Side-chain replacements in a nanobody designed against AfsQ1

The target was the transcriptional regulatory protein AfsQ1 from Chloroflexota, or possibly a single domain of it. The site was a largely hydrophobic surface of helices and loops, with some polar and acidic side chains.

Target sequence: MILAKRRIFVIEDDMPARAVMQAFLEQAGATVGFDRWGRDTTERLRTFAPVDVLLLDLMLPNGVTGFEIFAEIRAAPEFSNLPIIAVSAMDRDLALPLTRSQGFAGFIPKPIQMRSFARQVAKILSGGQVWGDYD

Starting nanobody: EVQLVESGGGVVQPGGSLRLSCAASGFTISSNLMYWYRQAAGIERELIASIYAFGITQYVDSVKGRFTISRDNSENTMYLQMNSLRAEDTGLYYCATLRRDRGKFQLVWGQGTLVTVSS

Folding the sequences together gives this model.
């Protein structure tokens, strides 16, 4: 399994989308934790730790963005090197410069693709580049 | 309605300093993502600095250590302090904010202010 023994945390407010992501990742061998939006995210990450990667939606409810959540998580020293992947329906041309400049490890557009999603995450975890392409 | 108005551009010698202002109306800058972009002649706009809701800042390498983004919430104004200016910093400087419009996010731009670094 391409994600065997990986511990993946998902921040996604939409319950159907979260369930689909969880199913794809678990089918690939990952242990998955999740949260709906961001108020307690750092504490939930601490409870879930160790964490190999955070999957973060850029478009969260009530005007909250993944950019603010990213900044909050990076303020915690224990997560300074945590790879954070944007998984979002945000327009690619808008999202790519913003996510690259903030230091996201990659960008995966929604809707996620069953054939490639787990491979995209695994590629990023192995140091590869995924920025809005399907492979 | 959301508006951004840049000011403070001008002509300066290499090594000089300028402070750009971005006056915002129609929203509160303290609760929104704010950005500075620049555009040199013949080049696409490039993101150079960001400030987030909690005052966390990010810079591209070419300006890091020389430029400082900040904001004054009481004046609803963002600033870019530019020190140690170089000829390659010449360009049109825009402020921008990320806004939701009919379920999509997009950048809203000011009109830009010109910075010319020349001897």
């Amino acid at each position: 399994m391409i994600l065997a023994k990986r511990r993946i945390f998902v921040i996604e407010d939409d319950m159907p989308a979260r369930a689909v992501m969880q199913a794809f990742l678990e089918q690939a061998g990952a242990t998955v934790g999740f949260d709906r939006w961001g108020r307690d995210t750092t504490e939930r990450l601490r409870t879930f730790a160790p964490v190999d990667v955070l999957l973060l939606d850029l478009m969260l409810p009530n005007g909250v963005t993944g950019f603010e959540i990213f900044a909050e998580i990076r303020a915690a020293p224990e997560f300074s090197n945590l790879p954070i992947i944007a998984v979002s329906a945000m327009d690619r041309d808008l999202a790519l410069p913003l996510t690259r400049s903030q230091g996201f490890a990659g960008f995966i557009p929604k809707p996620i693709q069953m054939r490639s999603f787990a491979r995209q995450v695994a590629k990023i975890l192995s140091g590869g580049q995924v920025w809005g392409d399907y492979d | 309605e959301v508006q951004l108005v840049e000011s403070g551009g001008g002509v300066v010698q290499p090594g000089g300093s300028l402070r750009l202002s971005c006056a915002a109306s129609g929203f509160t800058i303290s609760s929104n993502l704010m950005y500075w972009y620049r555009q040199a002649a013949g080049i696409e706009r490039e993101l150079i600095a960001s400030i987030y809701a909690f005052g966390i800042t990010q810079y591209v390498d070419s300006v890091k250590g020389r430029f400082t983004i900040s904001r004054d919430n009481s004046e609803n104004t963002m600033y870019l302090q530019m020190n140690s200016l170089r000829a390659e910093d010449t360009g049109l400087y825009y402020c921008a904010t990320l806004r939701r419009d009919r379920g999509k996010f997009q950048l809203v731009w000011g009109q830009g202010t010109l910075v010319t670094v020349s001897s």

All structures and binding outcomes here were computer predictions based on a modelled interface, and none was measured. Numbering runs sequentially along each chain and follows no antibody scheme.

At the start, the nanobody's CDR1 placed L33 on target F67 and E68, and Y35 on target L98, while framework L47 met target S101. In CDR2, Y52 lay against target F67 and Q102, and I56 against target A71. In CDR3, the binder's own L98 touched target F67 and L94, F105 covered target M59, T65 and M90, and L107 met target L94. Each trial was made on, and compared with, the best design so far, called the incumbent.

1. The replacements were F to S at position 54 in CDR2 and F to Y at position 105. F54 had no consistent contact, while F105 covered target M59, T65 and M90. The pair was predicted to be advantageous and was carried forward. Y105 kept those partners and S54 grazed target E68, which binder Y52 now touched in place of L33. Shedding an unused hydrophobic ring or adding a hydroxyl may have helped, but neither was tested alone.

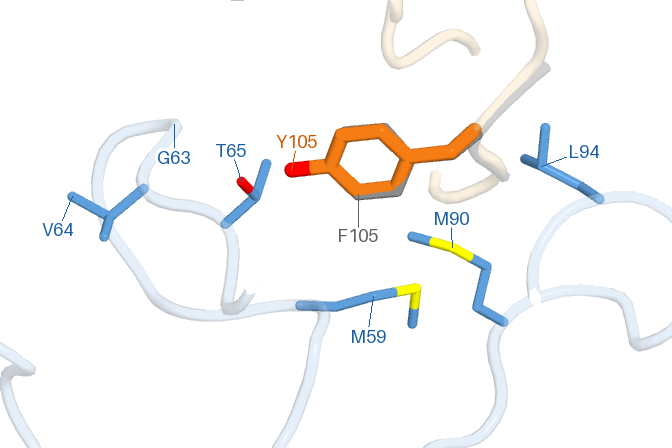
F to Y at position 105, with the old side chain gray, the new one orange, and target residues including M59, T65 and M90 blue. Throughout, dashed lines are the polar contacts of just the one model drawn; the description keeps to bonds found in a majority of the models.

2. Next came I to Y at position 56 and Q to L at position 58, both in CDR2. I56 had touched target A71, and Q58 had rested on target Q102 and hydrogen-bonded to its backbone. This was predicted to be tolerated, without gain, so the incumbent stayed. Y56 added target R74, L58 kept the packing without the bond, and binder Y35 gained a hydrogen bond to Q102. Gains and losses plausibly cancelled.

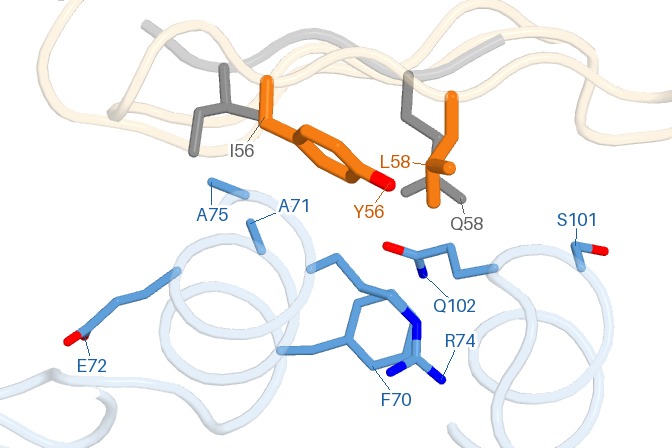
I to Y at position 56 and Q to L at position 58, near target A71, R74 and Q102.

3. Y to S at position 52 accompanied Y to R at position 105. Y52 had contacted target F67, E68 and A71 and hydrogen-bonded to Q102, while Y105 had covered the target's methionine patch (M59, T65, M90). The combination was predicted to be severely damaging and was dropped. No reliable pose emerged, perhaps because a small polar residue and a charged one could not replace the rings on nonpolar surfaces.

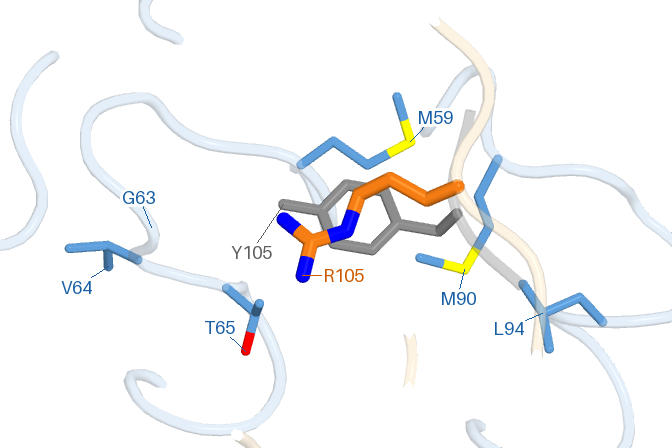
Y to R at position 105, near target M59, T65 and M90.

4. Within CDR3, Y to N at position 105 was paired with L to Y at position 107. The old residues had met the methionine patch and target L94, respectively. Predicted to be very damaging, the pair was discarded. The binder could not be placed with confidence. Asparagine may have been too small and polar, or tyrosine too bulky.

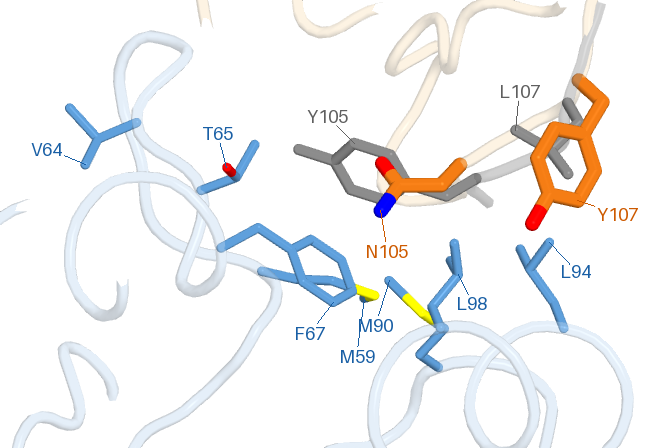
Y to N at position 105 and L to Y at position 107, near target M59, M90 and L94.

5. The sole replacement was L to Y at position 98, where the binder's leucine had touched target F67 and L94. It was predicted to be strongly damaging, and the incumbent stood. The nanobody adopted a different pose, with Y98 against target P83 and L125. The larger ring probably did not fit the original hydrophobic space.

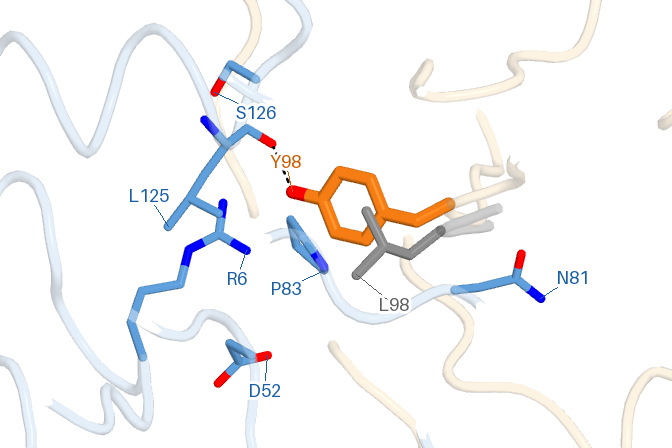
L to Y at position 98, with the earlier binder laid onto the variant's pose near target P83 and L125.

6. This trial combined Y to N at position 52 with Q to V at position 106 in CDR3. Y52 had engaged target F67, E68, A71 and Q102, whereas Q106 had only brushed target L94. The variant was dropped as severely damaging in the prediction, and its pose was uncertain. Losing the well-connected ring seemed the likelier cause, though it was not isolated.

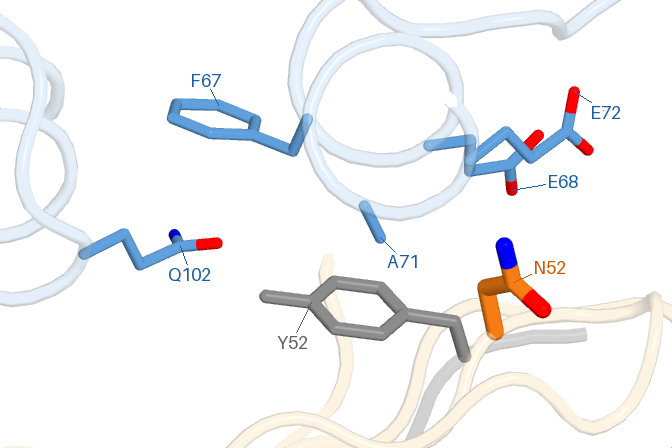
Y to N at position 52, near target F67, E68, A71 and Q102.

7. I to V at position 56 came with Y to D at position 105. I56 had rested on target A71, and Y105 on the methionine patch. Together they were predicted to be highly damaging and were not kept. No dependable complex resulted. Burying a carboxylate against methionines would probably be costly, and valine's shorter reach may have contributed.

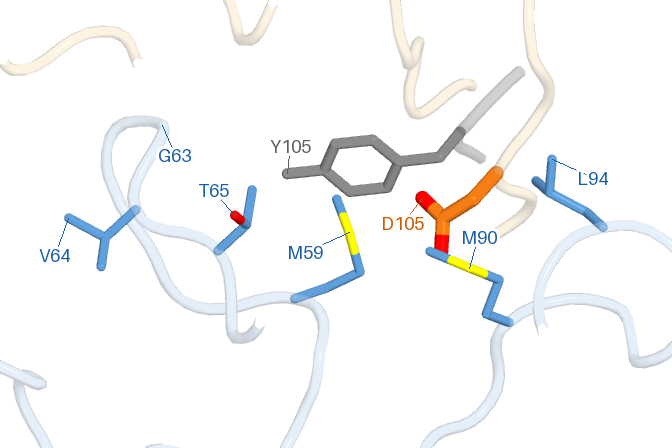
Y to D at position 105, near target M59, T65 and M90.

8. Y to F at position 105 restored the starting residue, alongside L to F at position 107. Y105 had covered the methionine patch, and L107 had touched target L94. The pair was predicted to be very damaging and was set aside. Yet both positions kept their partners, and binder F107 and L98 each gained contact with target L98. The contacts did not explain the result, although crowding or the missing hydroxyl might.

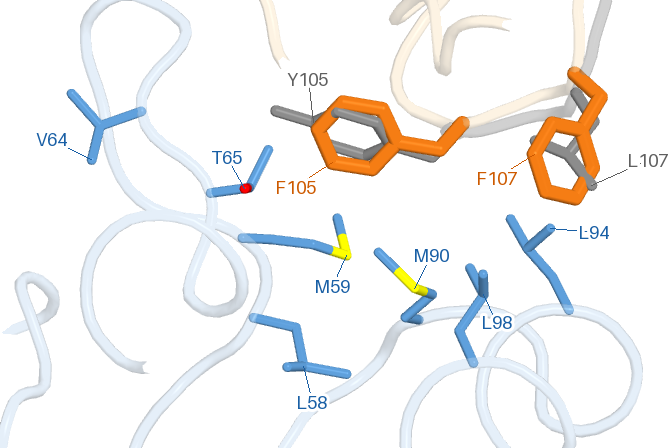
Y to F at position 105 and L to F at position 107, near target M59, M90, L94 and L98.

9. Q to G at position 58 was combined with L to Y at position 98. Q58 had bonded to the backbone of target Q102, and binder L98 had met target F67 and L94. The predicted effect was severely damaging, leaving the incumbent in place. There was no trustworthy pose. Y98 alone had caused a large drop in trial 5, so glycine's effect remained unknown.

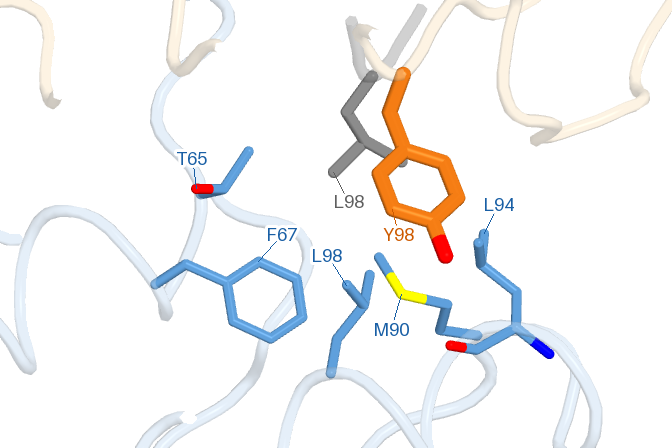
L to Y at position 98, with the variant laid onto the earlier pose near target F67, L94 and L98.

10. Y to L at position 35 was tried with L to K at position 107. The old side chains had lain against target L98 and L94, respectively. These replacements were predicted to be strongly damaging and were dropped. The binder's placement was unresolved, but a charge beside the target's leucines, or shorter reach at 35, could have been responsible.

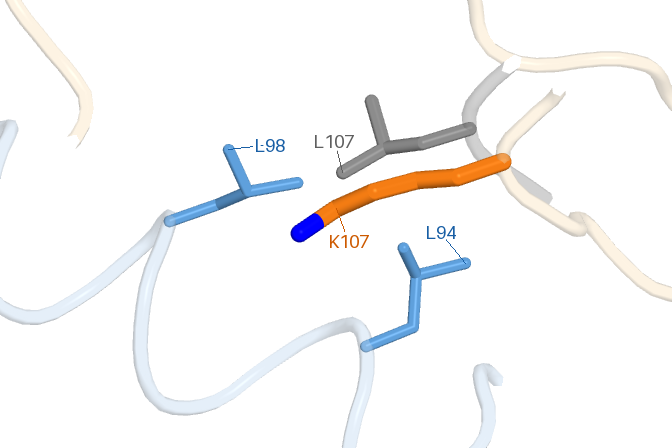
L to K at position 107, near target L94 and L98.

11. Y to F at position 52 was made alone. The tyrosine had touched target F67, E68 and A71 and hydrogen-bonded to Q102. The replacement was predicted to be advantageous and joined the incumbent. F52 kept the ring's packing but lost the hydrogen bond, and binder Q58 lost its bond to the Q102 backbone. Apparently the ring was what mattered, and the hydroxyl may have cost more to desolvate than its bond repaid.

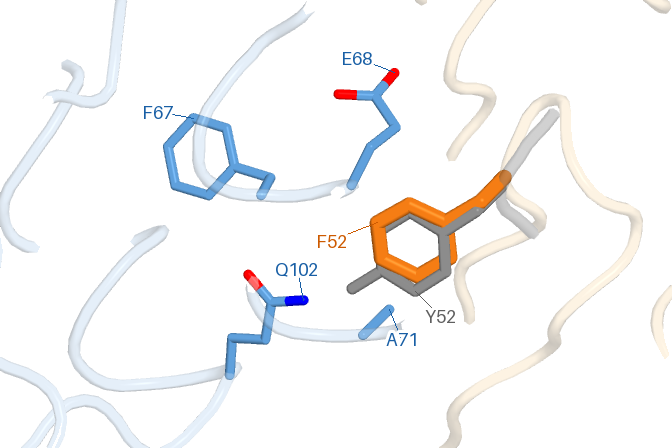
Y to F at position 52, near target F67, E68, A71 and Q102.

12. The replacements were Y to M at position 35 and I to M at position 56. Y35 had touched target L98, and I56 by now touched target A71 and E72. The pair, predicted to be highly damaging, was not retained. No convincing pose was found. Flexible methionines may have substituted poorly for a rigid ring and a branched side chain.

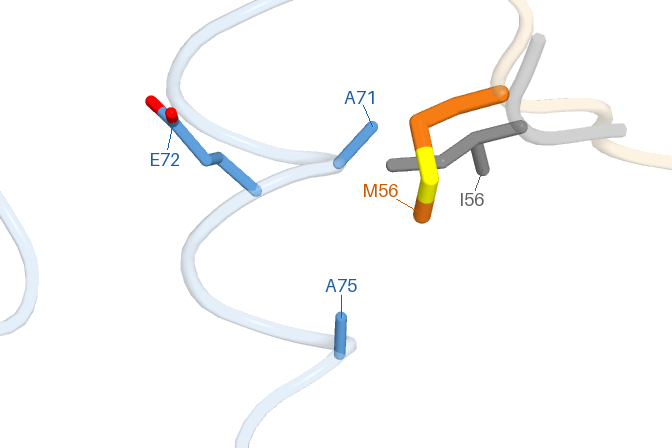
I to M at position 56, near target A71, E72 and A75.

13. In CDR1, L to Y at position 33 accompanied Y to V at position 35. L33 had contacted target F67, and Y35 target L98. This was predicted to be severely damaging, and the incumbent stayed. With no reliable structure, either crowding at 33 or a gap at 35 remained plausible.

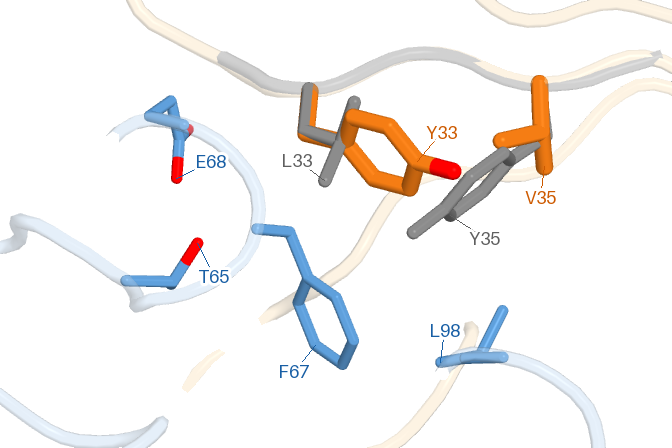
L to Y at position 33 and Y to V at position 35, with the variant laid onto the earlier pose near target F67, E68 and L98.

14. L to I at position 33 was paired with A to R at position 53 in CDR2. L33 had rested on target F67, while A53 had no stable contact. The combination was predicted to be advantageous and became the incumbent. I33 now touched target E68 instead, and R53 lay against that glutamate and formed a salt bridge with it. Charge pairing was a likely reason, although isoleucine's share could not be separated.

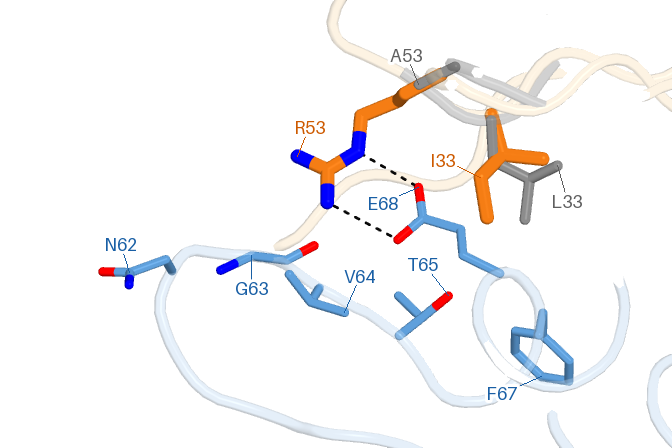
L to I at position 33 and A to R at position 53, near target T65, F67 and E68.

15. Q to W at position 58 replaced a glutamine that, in this incumbent, hydrogen-bonded to target Q102. It was predicted to be tolerated, with no real change, and was not adopted. W58 lay against target S101 and Q102. There appeared to be room for the ring, whose packing may have offset the lost bond.

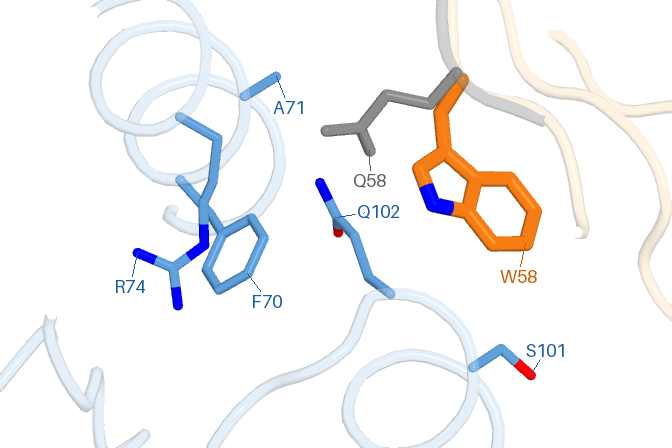
Q to W at position 58, near target R74, S101 and Q102.

16. F to N at position 52 came with L to M at position 107. F52 had covered target F67, E68 and A71, and L107 had met target L94. The result was predicted to be very damaging and was discarded. N52 touched A71 and hydrogen-bonded to the E68 backbone, while M107 shifted to target L98. Binder I33 moved its packing from target E68 to F67 and bonded to E68 through its own backbone. Binder Y35 traded target L98 for a hydrogen bond to Q102, and binder R53 lost its salt bridge. The new hydrogen bonds apparently could not repay the lost ring and charge pair.

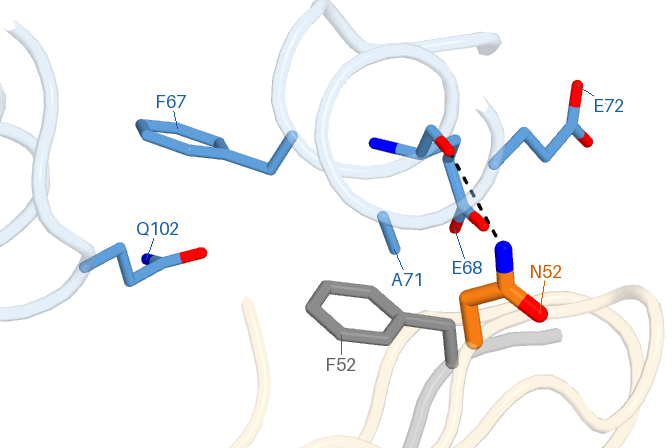
F to N at position 52, near target F67, E68 and A71.

17. L to V at position 98 shortened the binder side chain that had touched target F67 and L94. On its own it was predicted to be severely damaging, so leucine stayed. No pose could be assigned reliably. Valine probably fell short of its partners, and with trial 5 this suggested a narrow size requirement.

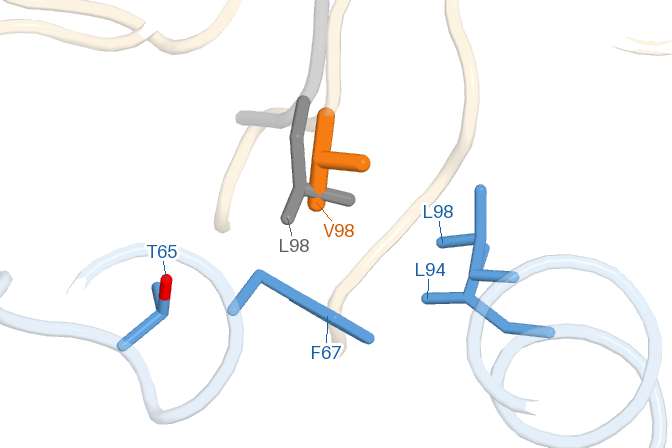
L to V at position 98, near target F67, L94 and L98.

The best design overall came from trial 14, and its predicted binding was far better than that of the start. It carried I33, F52, R53, S54 and Y105.

Final nanobody: EVQLVESGGGVVQPGGSLRLSCAASGFTISSNIMYWYRQAAGIERELIASIFRSGITQYVDSVKGRFTISRDNSENTMYLQMNSLRAEDTGLYYCATLRRDRGKYQLVWGQGTLVTVSS

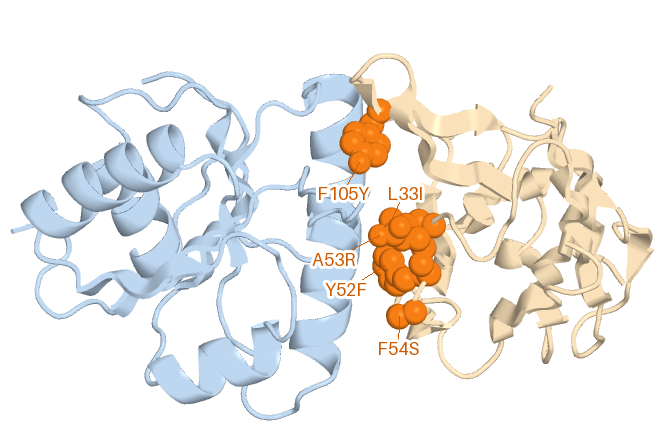
The whole final complex, with the target pale blue, the binder pale orange, and side chains that differ from the start as orange spheres.

The predictions favored a closely fitted hydrophobic interface with a complementary charge. The binder did best with phenylalanine at 52 over target F67, E68 and A71, leucine at 98 against target F67 and L94, and an aromatic, tyrosine in the best design, at 105 on the methionine patch. Arginine at 53 facing target E68 was favored together with isoleucine at 33. Binder Y35 and L107 on the target's leucines also seemed worth keeping, although the evidence for them, as for 105, came only from paired replacements. Position 58 accepted tryptophan, or leucine alongside tyrosine at 56, without benefit. The predictions argued against making binder L98 larger or smaller, putting small polar or charged residues in place of the rings, and giving up well-fitted packing for extra hydrogen bonds.